Substitutions in a minibinder against a Crp/Fnr family regulator

The target is a putative Crp/Fnr family transcriptional regulator from Bacteroidota.

Target sequence: MKTKLRDHIAEIVSFSDQEFDYIIAHFHYKKMKKNQFLIQVGQQKVNKYFVLSGILKSYYVDKSDKEHIIQFAQPDWWITDYNAFFNNKEATINVDCITDCELLYISNEDLEKLSAEFHKMEHFFRVKSNAGYVASQERILTMLNLTSVERFNHFNRLYPNLIQSIPKYLIASYIGVSREMLSRLSKM

Starting binder sequence: EDLEYRRERFGNYRISVGYDDDDNTFSIYVVSLENGNKKVFSFKTKDEEEARRKLKKLREILKKLE

Folding the sequences together gives this model.
Amino acid sequence: MKTKLRDHIAEIVSFSDQEFDYIIAHFHYKKMKKNQFLIQVGQQKVNKYFVLSGILKSYYVDKSDKEHIIQFAQPDWWITDYNAFFNNKEATINVDCITDCELLYISNEDLEKLSAEFHKMEHFFRVKSNAGYVASQERILTMLNLTSVERFNHFNRLYPNLIQSIPKYLIASYIGVSREMLSRLSKM
Amino acid sequence: EDLEYRRERFGNYRISVGYDDDDNTFSIYVVSLENGNKKVFSFKTKDEEEARRKLKKLREILKKLE
Repeated sequence: MKTKLRDHIAEIVSFSDQEFDYIIAHFHYKKMKKNQFLIQVGQQKVNKYFVLSGILKSYYVDKSDKEHIIQFAQPDWWITDYNAFFNNKEATINVDCITDCELLYISNEDLEKLSAEFHKMEHFFRVKSNAGYVASQERILTMLNLTSVERFNHFNRLYPNLIQSIPKYLIASYIGVSREMLSRLSKM
Repeated sequence: EDLEYRRERFGNYRISVGYDDDDNTFSIYVVSLENGNKKVFSFKTKDEEEARRKLKKLREILKKLE
């Protein structure tokens, strides 16, 4: 369990066993069942979650009660309501489990402490944040510039094999096509 | 009757019920879809029957506001 986070951080910074013992002391384990909320809209004080196993989604519910998928998260991915987490605001998006999930989580207070006291971790989190920003910019560009077919192909590159692992209507929501169109694209 | 995953809409309001296995707490949130998903009510309890009673009362109230 903790080995997965160790390997993930080690891709970016090197550290001793003692340094990792300090790092991991700030994280907590959580086991979740399918459909459980990790974050509910309205919730105060949210954590940042690292996925050990399972698949999650974050989504916004509009005035018409339609769910708009912001992000899927798979093992080795991070997920939260970033505005709520970093700005200590009430959550405005939901995060829930598509499958049974296992997670490690850290509070904002502990993330800030770890980053302030341990430069390697500040570097690690900065690299991850930069990557997250690039990914978000790319998603905006795909929605602005790509056709339905191109968005489907882009999705399969970003989330290999996810089409077979989660309900099709969620994928259709993410890429902005009807469930019928997604079904046709999947048969090609 | 799985209470802990309940998601229900009543007009411009949405109820969600969550459950935290770590401290056995049910969390009921009511948000206004018109006001950018702002919380208008929240309730937490470790007592499942209390959570069910609160949810029933909330449904009755929100149906009248539809």

None of these binders has been made or assayed, and all structures and binding effects are predictions.

The first mutant carries Y29A+V31F, and its affinity is estimated to be far lower than that of the parent sequence, meaning the best binder so far. In the parent, Y29 lies against target Q40, G42 and Q43, while V31, on the same strand, touches target V41. The mutant has no reliable docking position. Removing one ring may leave a gap and adding another may crowd the surface, but the two effects cannot be separated.

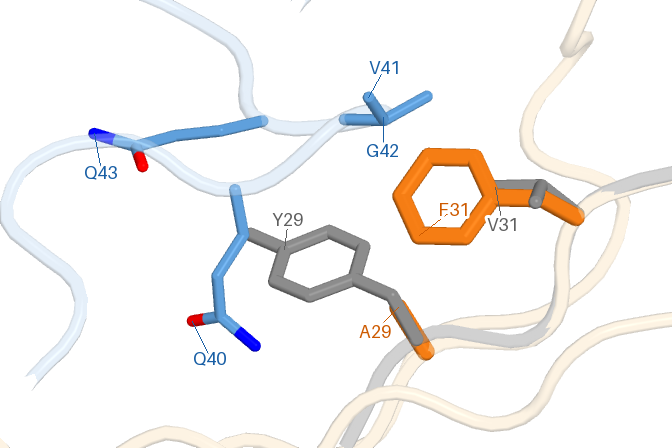
Y29A+V31F superimposed on the parent's pose beside target Q40, V41, G42 and Q43, with old side chains gray, new ones orange and target residues blue. These views use one predicted model apiece and draw its polar contacts as dashes; the text follows the consensus of the predictions, so the two can differ.

The Y5F mutant is predicted to be about as able to bind as the parent. Y5, in the binder's first strand, rests on target N35, whereas phenylalanine makes no lasting contact. Neither that contact nor the hydroxyl group seems to contribute much, and the parent is retained.

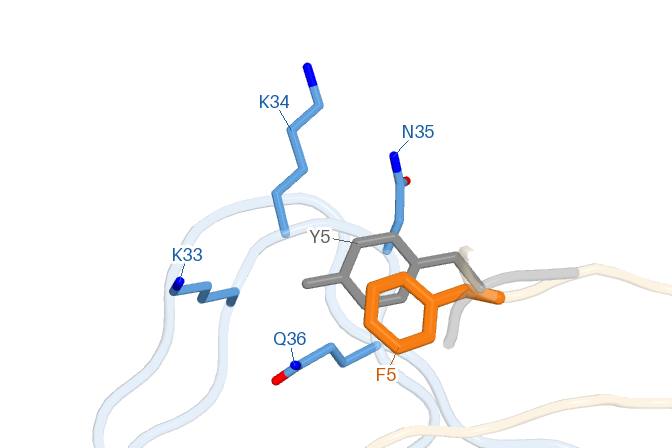
Y5F near target K33, K34, N35 and Q36.

The R7E mutant is expected to bind much less strongly. R7, also in the first strand, forms a salt bridge with target D96, hydrogen-bonds to the backbone of N35 and lies against F37. Glutamate keeps the F37 contact and finds a hydrogen bond to target N94, but loses the rest. Bringing a negative charge near D96 probably adds to the cost.

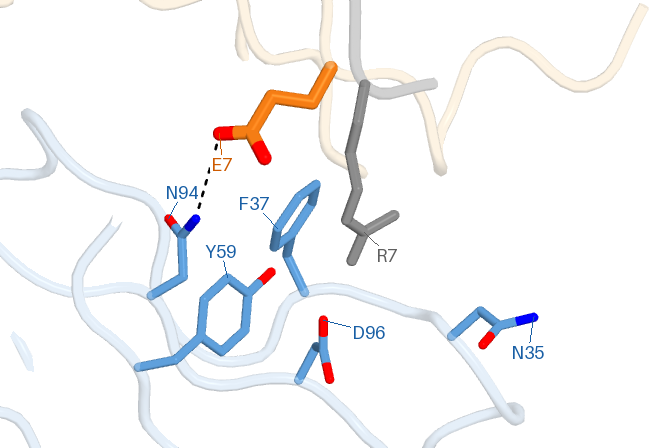
R7E with target N35, F37, Y59, N94 and D96.

Carrying E4R+R9E, the binder is predicted to be far weaker than the parent. Its loop residue E4 has no persistent contact to lose, but R9 hydrogen-bonds to the backbone of target K63 and S64 and lies against D65. No bound arrangement is modelled with confidence. R9E is the likelier cause, since glutamate cannot donate those bonds and would repel D65.

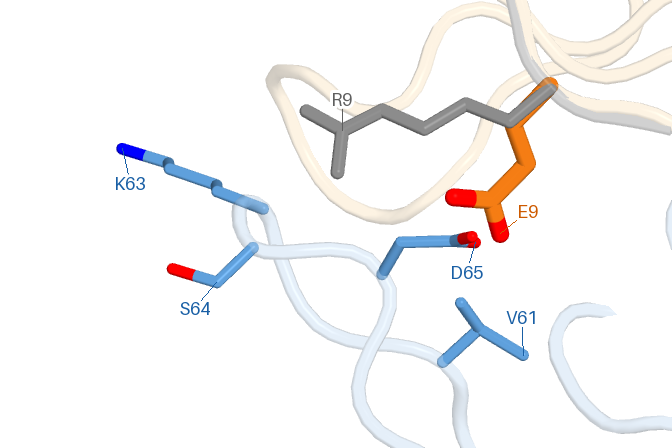
R9E superimposed on the parent's pose, with target V61, K63, S64 and D65.

The R14D+S16H mutant shows much poorer predicted binding. In the binder's second strand, R14 covers target V61 and pairs with D65, while S16 touches target F37 and hydrogen-bonds to Q40. The mutant's placement is uncertain. Aspartate would set like charges together, and histidine may be too large for the serine's space.

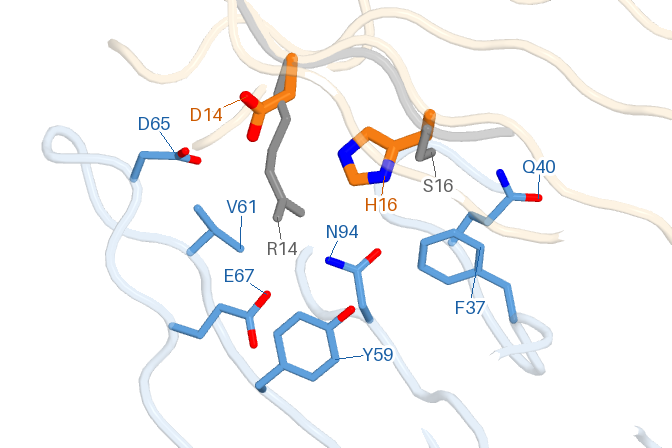
R14D+S16H superimposed on the parent's pose, with target F37, Q40, Y59, V61, D65, E67 and N94.

Computationally, the binder carrying R7H+D22N compares very unfavorably with the parent. Two salt bridges are at stake, from R7 to target D96 and from the loop residue D22 to target K30, and the mutant finds no dependable binding position. Its largely neutral replacements may give up both attractions without offering anything in exchange.

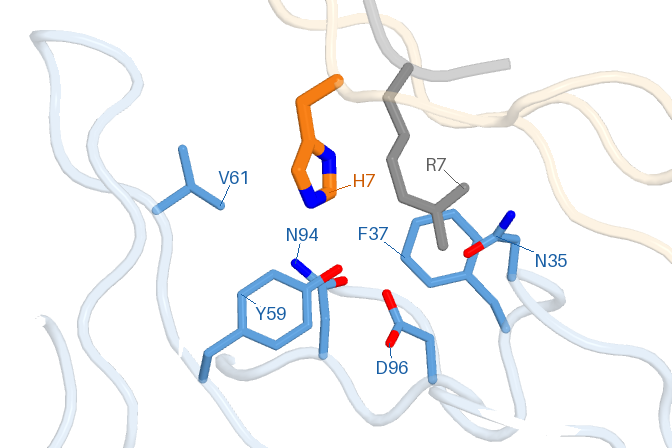
R7H with target N35, F37, Y59, V61, N94 and D96.

The affinity of the R7M+N37L mutant is estimated to be higher than the parent's. Methionine gives up the arginine's contacts and settles on target V61. In the binder's fourth strand, leucine trades the asparagine's hydrogen bond to the V61 backbone for packing against target V41, Y60 and T92. Elsewhere, binder R14 takes up bonding to the V61 backbone, and salt bridges form from binder R9 to target D65 and from binder D21 to target K33. Nonpolar side chains plausibly suit the two valines, although neither substitution can be credited alone. This mutant becomes the parent sequence.

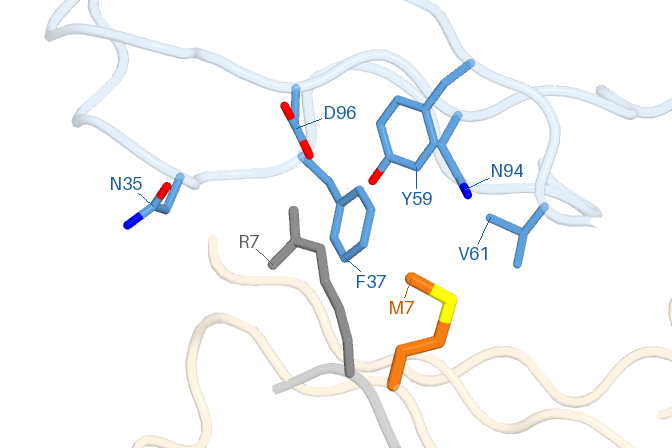
R7M with target N35, F37, Y59, V61, N94 and D96.

The R14M mutant is predicted to be much less able to bind. Methionine still covers target V61, but cannot reproduce the arginine's salt bridge to D65 or its hydrogen bonds to the backbone of V61 and D62. The bridge from binder D21 to target K33 also disappears, although binder K39 gains one to target E90. This single substitution suggests that position 14 needs the charged, hydrogen-bonding tip of arginine.

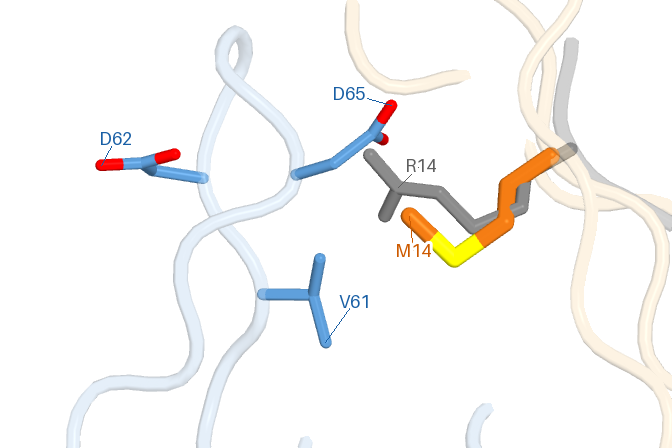
R14M with target V61, D62 and D65.

The R9Q+R14W mutant is expected to bind far less strongly. Both arginines pair with target D65 and donate hydrogen bonds to the nearby backbone, and without them the binder cannot be placed reliably. Losing R14 may be explanation enough, so the effect of glutamine remains unknown.

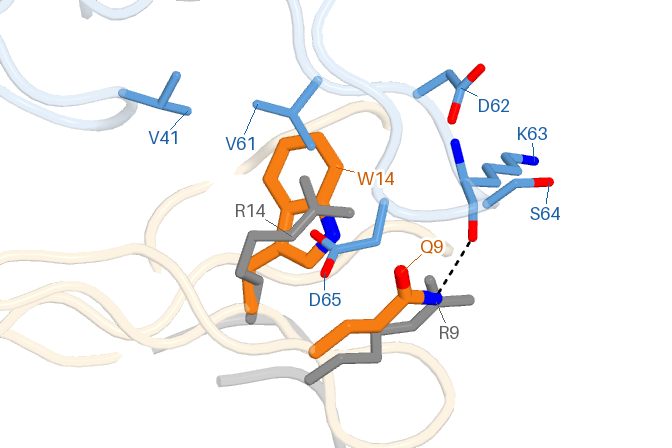
R9Q+R14W with target V41, V61, D62, K63, S64 and D65.

Carrying D22H+S27A, the binder is modelled as much weaker than the parent, and it shifts on the target. D22 had paired with target K30, whereas histidine contacts target K45, V46 and N47. The salt bridges from binder D20 and D21 to target K30 and K33 are lost too. Alanine, in the third strand, preserves the serine's backbone hydrogen bond to target Q40, so displacement of the acidic loop is the more plausible cause.

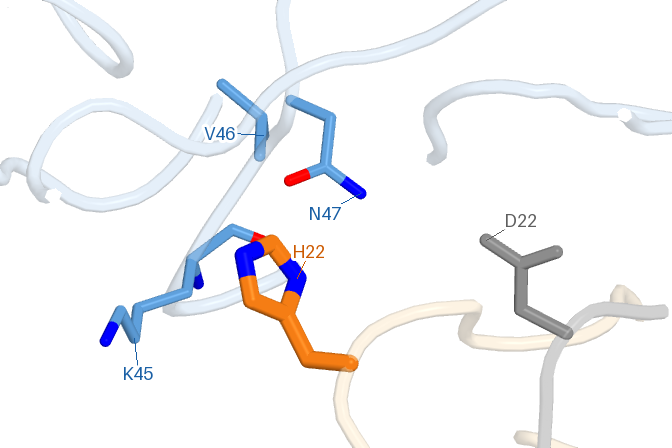
D22H with target K45, V46 and N47, the parent being superimposed on the mutant's pose.

The Y5E+R14E mutant shows far poorer predicted binding. Y5 had touched target N35 and R14 had held the region around target D65, but the mutant adopts no convincing bound position. Glutamate at 14 would face the acidic D65, and glutamate at 5 may be similarly unwelcome near target D96.

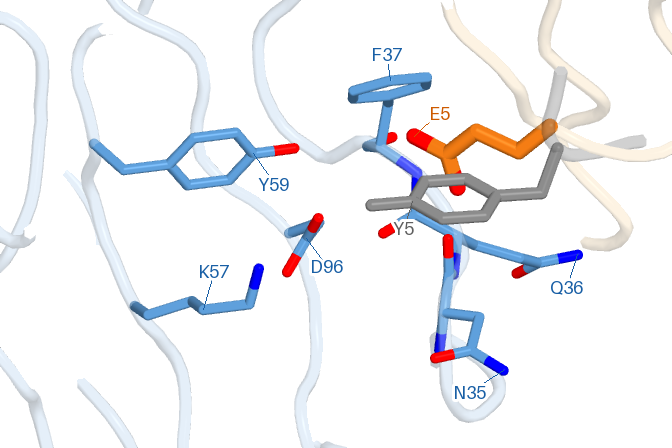
Y5E superimposed on the parent's pose, with target N35, Q36, F37, K57, Y59 and D96.

Computationally, the binder carrying Y19S compares very poorly with the parent. Y19, in the second strand, hydrogen-bonds through its backbone to target Q36, while serine only grazes target K30, Q36 and F37. Binder D20 and D21 lose their salt bridges, despite new backbone bonds nearby. Serine has the same backbone atoms as tyrosine, so the ring may act indirectly, by holding the strand and adjoining loop in position.

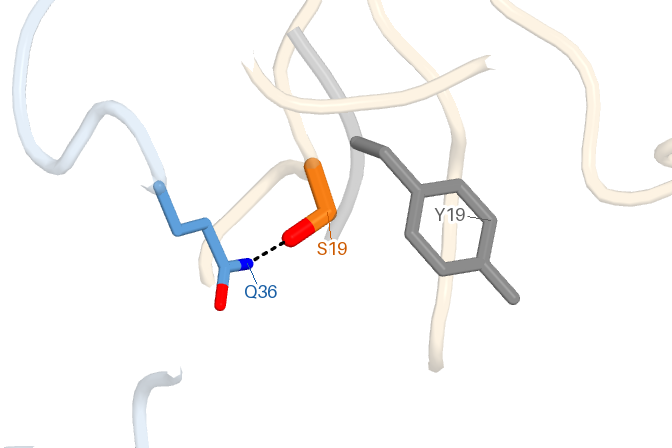
Y19S beside target Q36.

The E4N+F26Y mutant has a higher estimated affinity than the parent. E4 only brushed target Q36, and N4 makes no lasting contact. Neither phenylalanine nor tyrosine at 26, in the third strand, engages the target consistently. The contacts therefore do not explain the gain. Both substitutions pass into the new parent sequence.

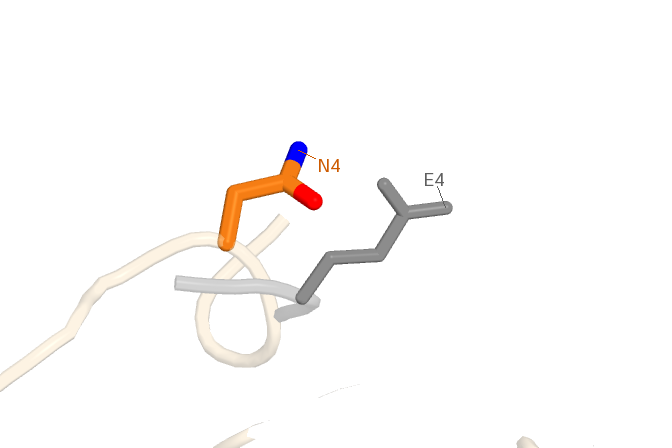
E4N with the parent superimposed on the mutant's pose, and no target residue near enough to draw.

The D21T+Y29W mutant is predicted to be far less able to bind. In the parent, D21 touches target K33 and hydrogen-bonds to Q36, and Y29 covers target Q40, G42 and Q43. How the mutant would dock is unclear. Threonine removes a negative charge beside a lysine, and tryptophan may overfill the tyrosine's site, so either could be responsible.

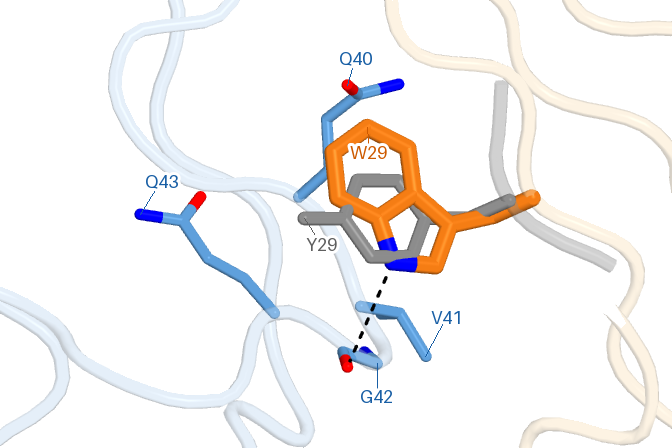
Y29W with target Q40, V41, G42 and Q43.

The Y5K mutant is expected to bind more strongly. In the current parent, Y5 has no persistent contact. Lysine lies along target N35 and F37, hydrogen-bonds to Y59 and forms a salt bridge with D96, the former partner of binder R7. Binder N4 now also hydrogen-bonds to target Q36 and the backbone of K34 and N35. These gains apparently outweigh the nearby positive charge of target K57, and the mutant becomes the parent sequence.

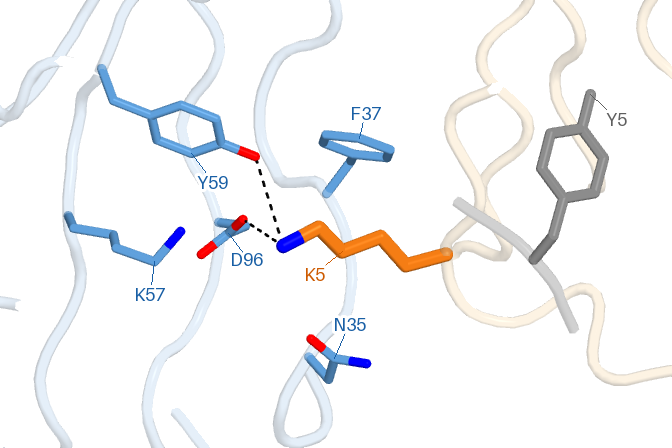
Y5K with target N35, F37, K57, Y59 and D96, the parent being superimposed on the mutant's pose.

Carrying R14E+Y19H, the binder is predicted to be much weaker than the parent. Histidine keeps the backbone hydrogen bond to target Q36, but glutamate loses the arginine's polar contacts and only skims target V61. The hydrogen bonds of binder N4 also vanish, though D21 regains its salt bridge to target K33. R14E is the likelier cause, since every mutant lacking this arginine fares badly.

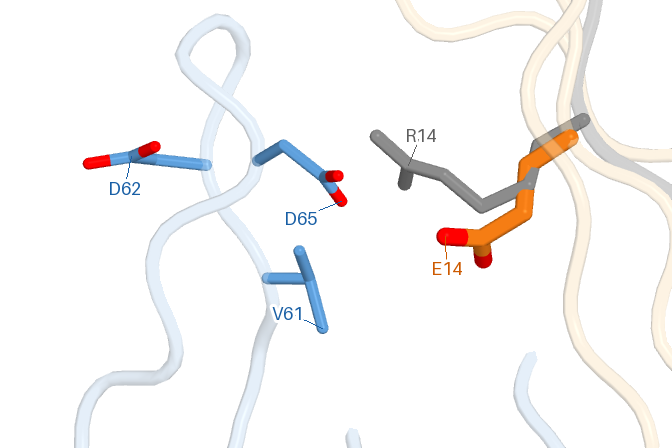
R14E with target V61, D62 and D65.

The best design thus carries E4N+Y5K+R7M+F26Y+N37L. Its interface is modelled with confidence, and its predicted binding is far better than that of the starting binder.

Final binder sequence: EDLNKRMERFGNYRISVGYDDDDNTYSIYVVSLENGLKKVFSFKTKDEEEARRKLKKLREILKKLE

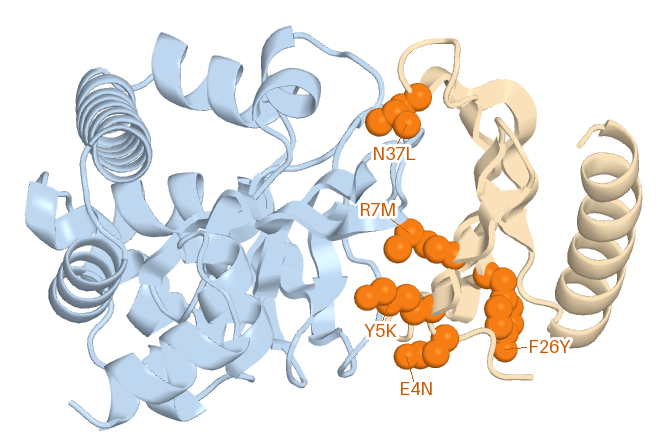
The final complex, with the target pale blue, the binder pale orange and side chains that differ from the start shown as orange spheres.

For this target, the predictions favor positive side chains opposite its aspartates: arginine at binder position 14 for D65 and the adjacent backbone, probably another at 9, and lysine at 5 for D96. They favor nonpolar side chains at 7 and 37, tried only as a pair, to cover target F37, V61 and V41. Tyrosine is worth keeping at 19, apparently to position the backbone against target Q36. More tentatively, they support acidic residues at 20 to 22 facing target K30 and K33, asparagine at 4, and the original S16, Y29 and V31 along target Q40 to Q43. The changes to avoid are replacing R14, shrinking Y19 to serine and placing negative charge near target D65 or D96.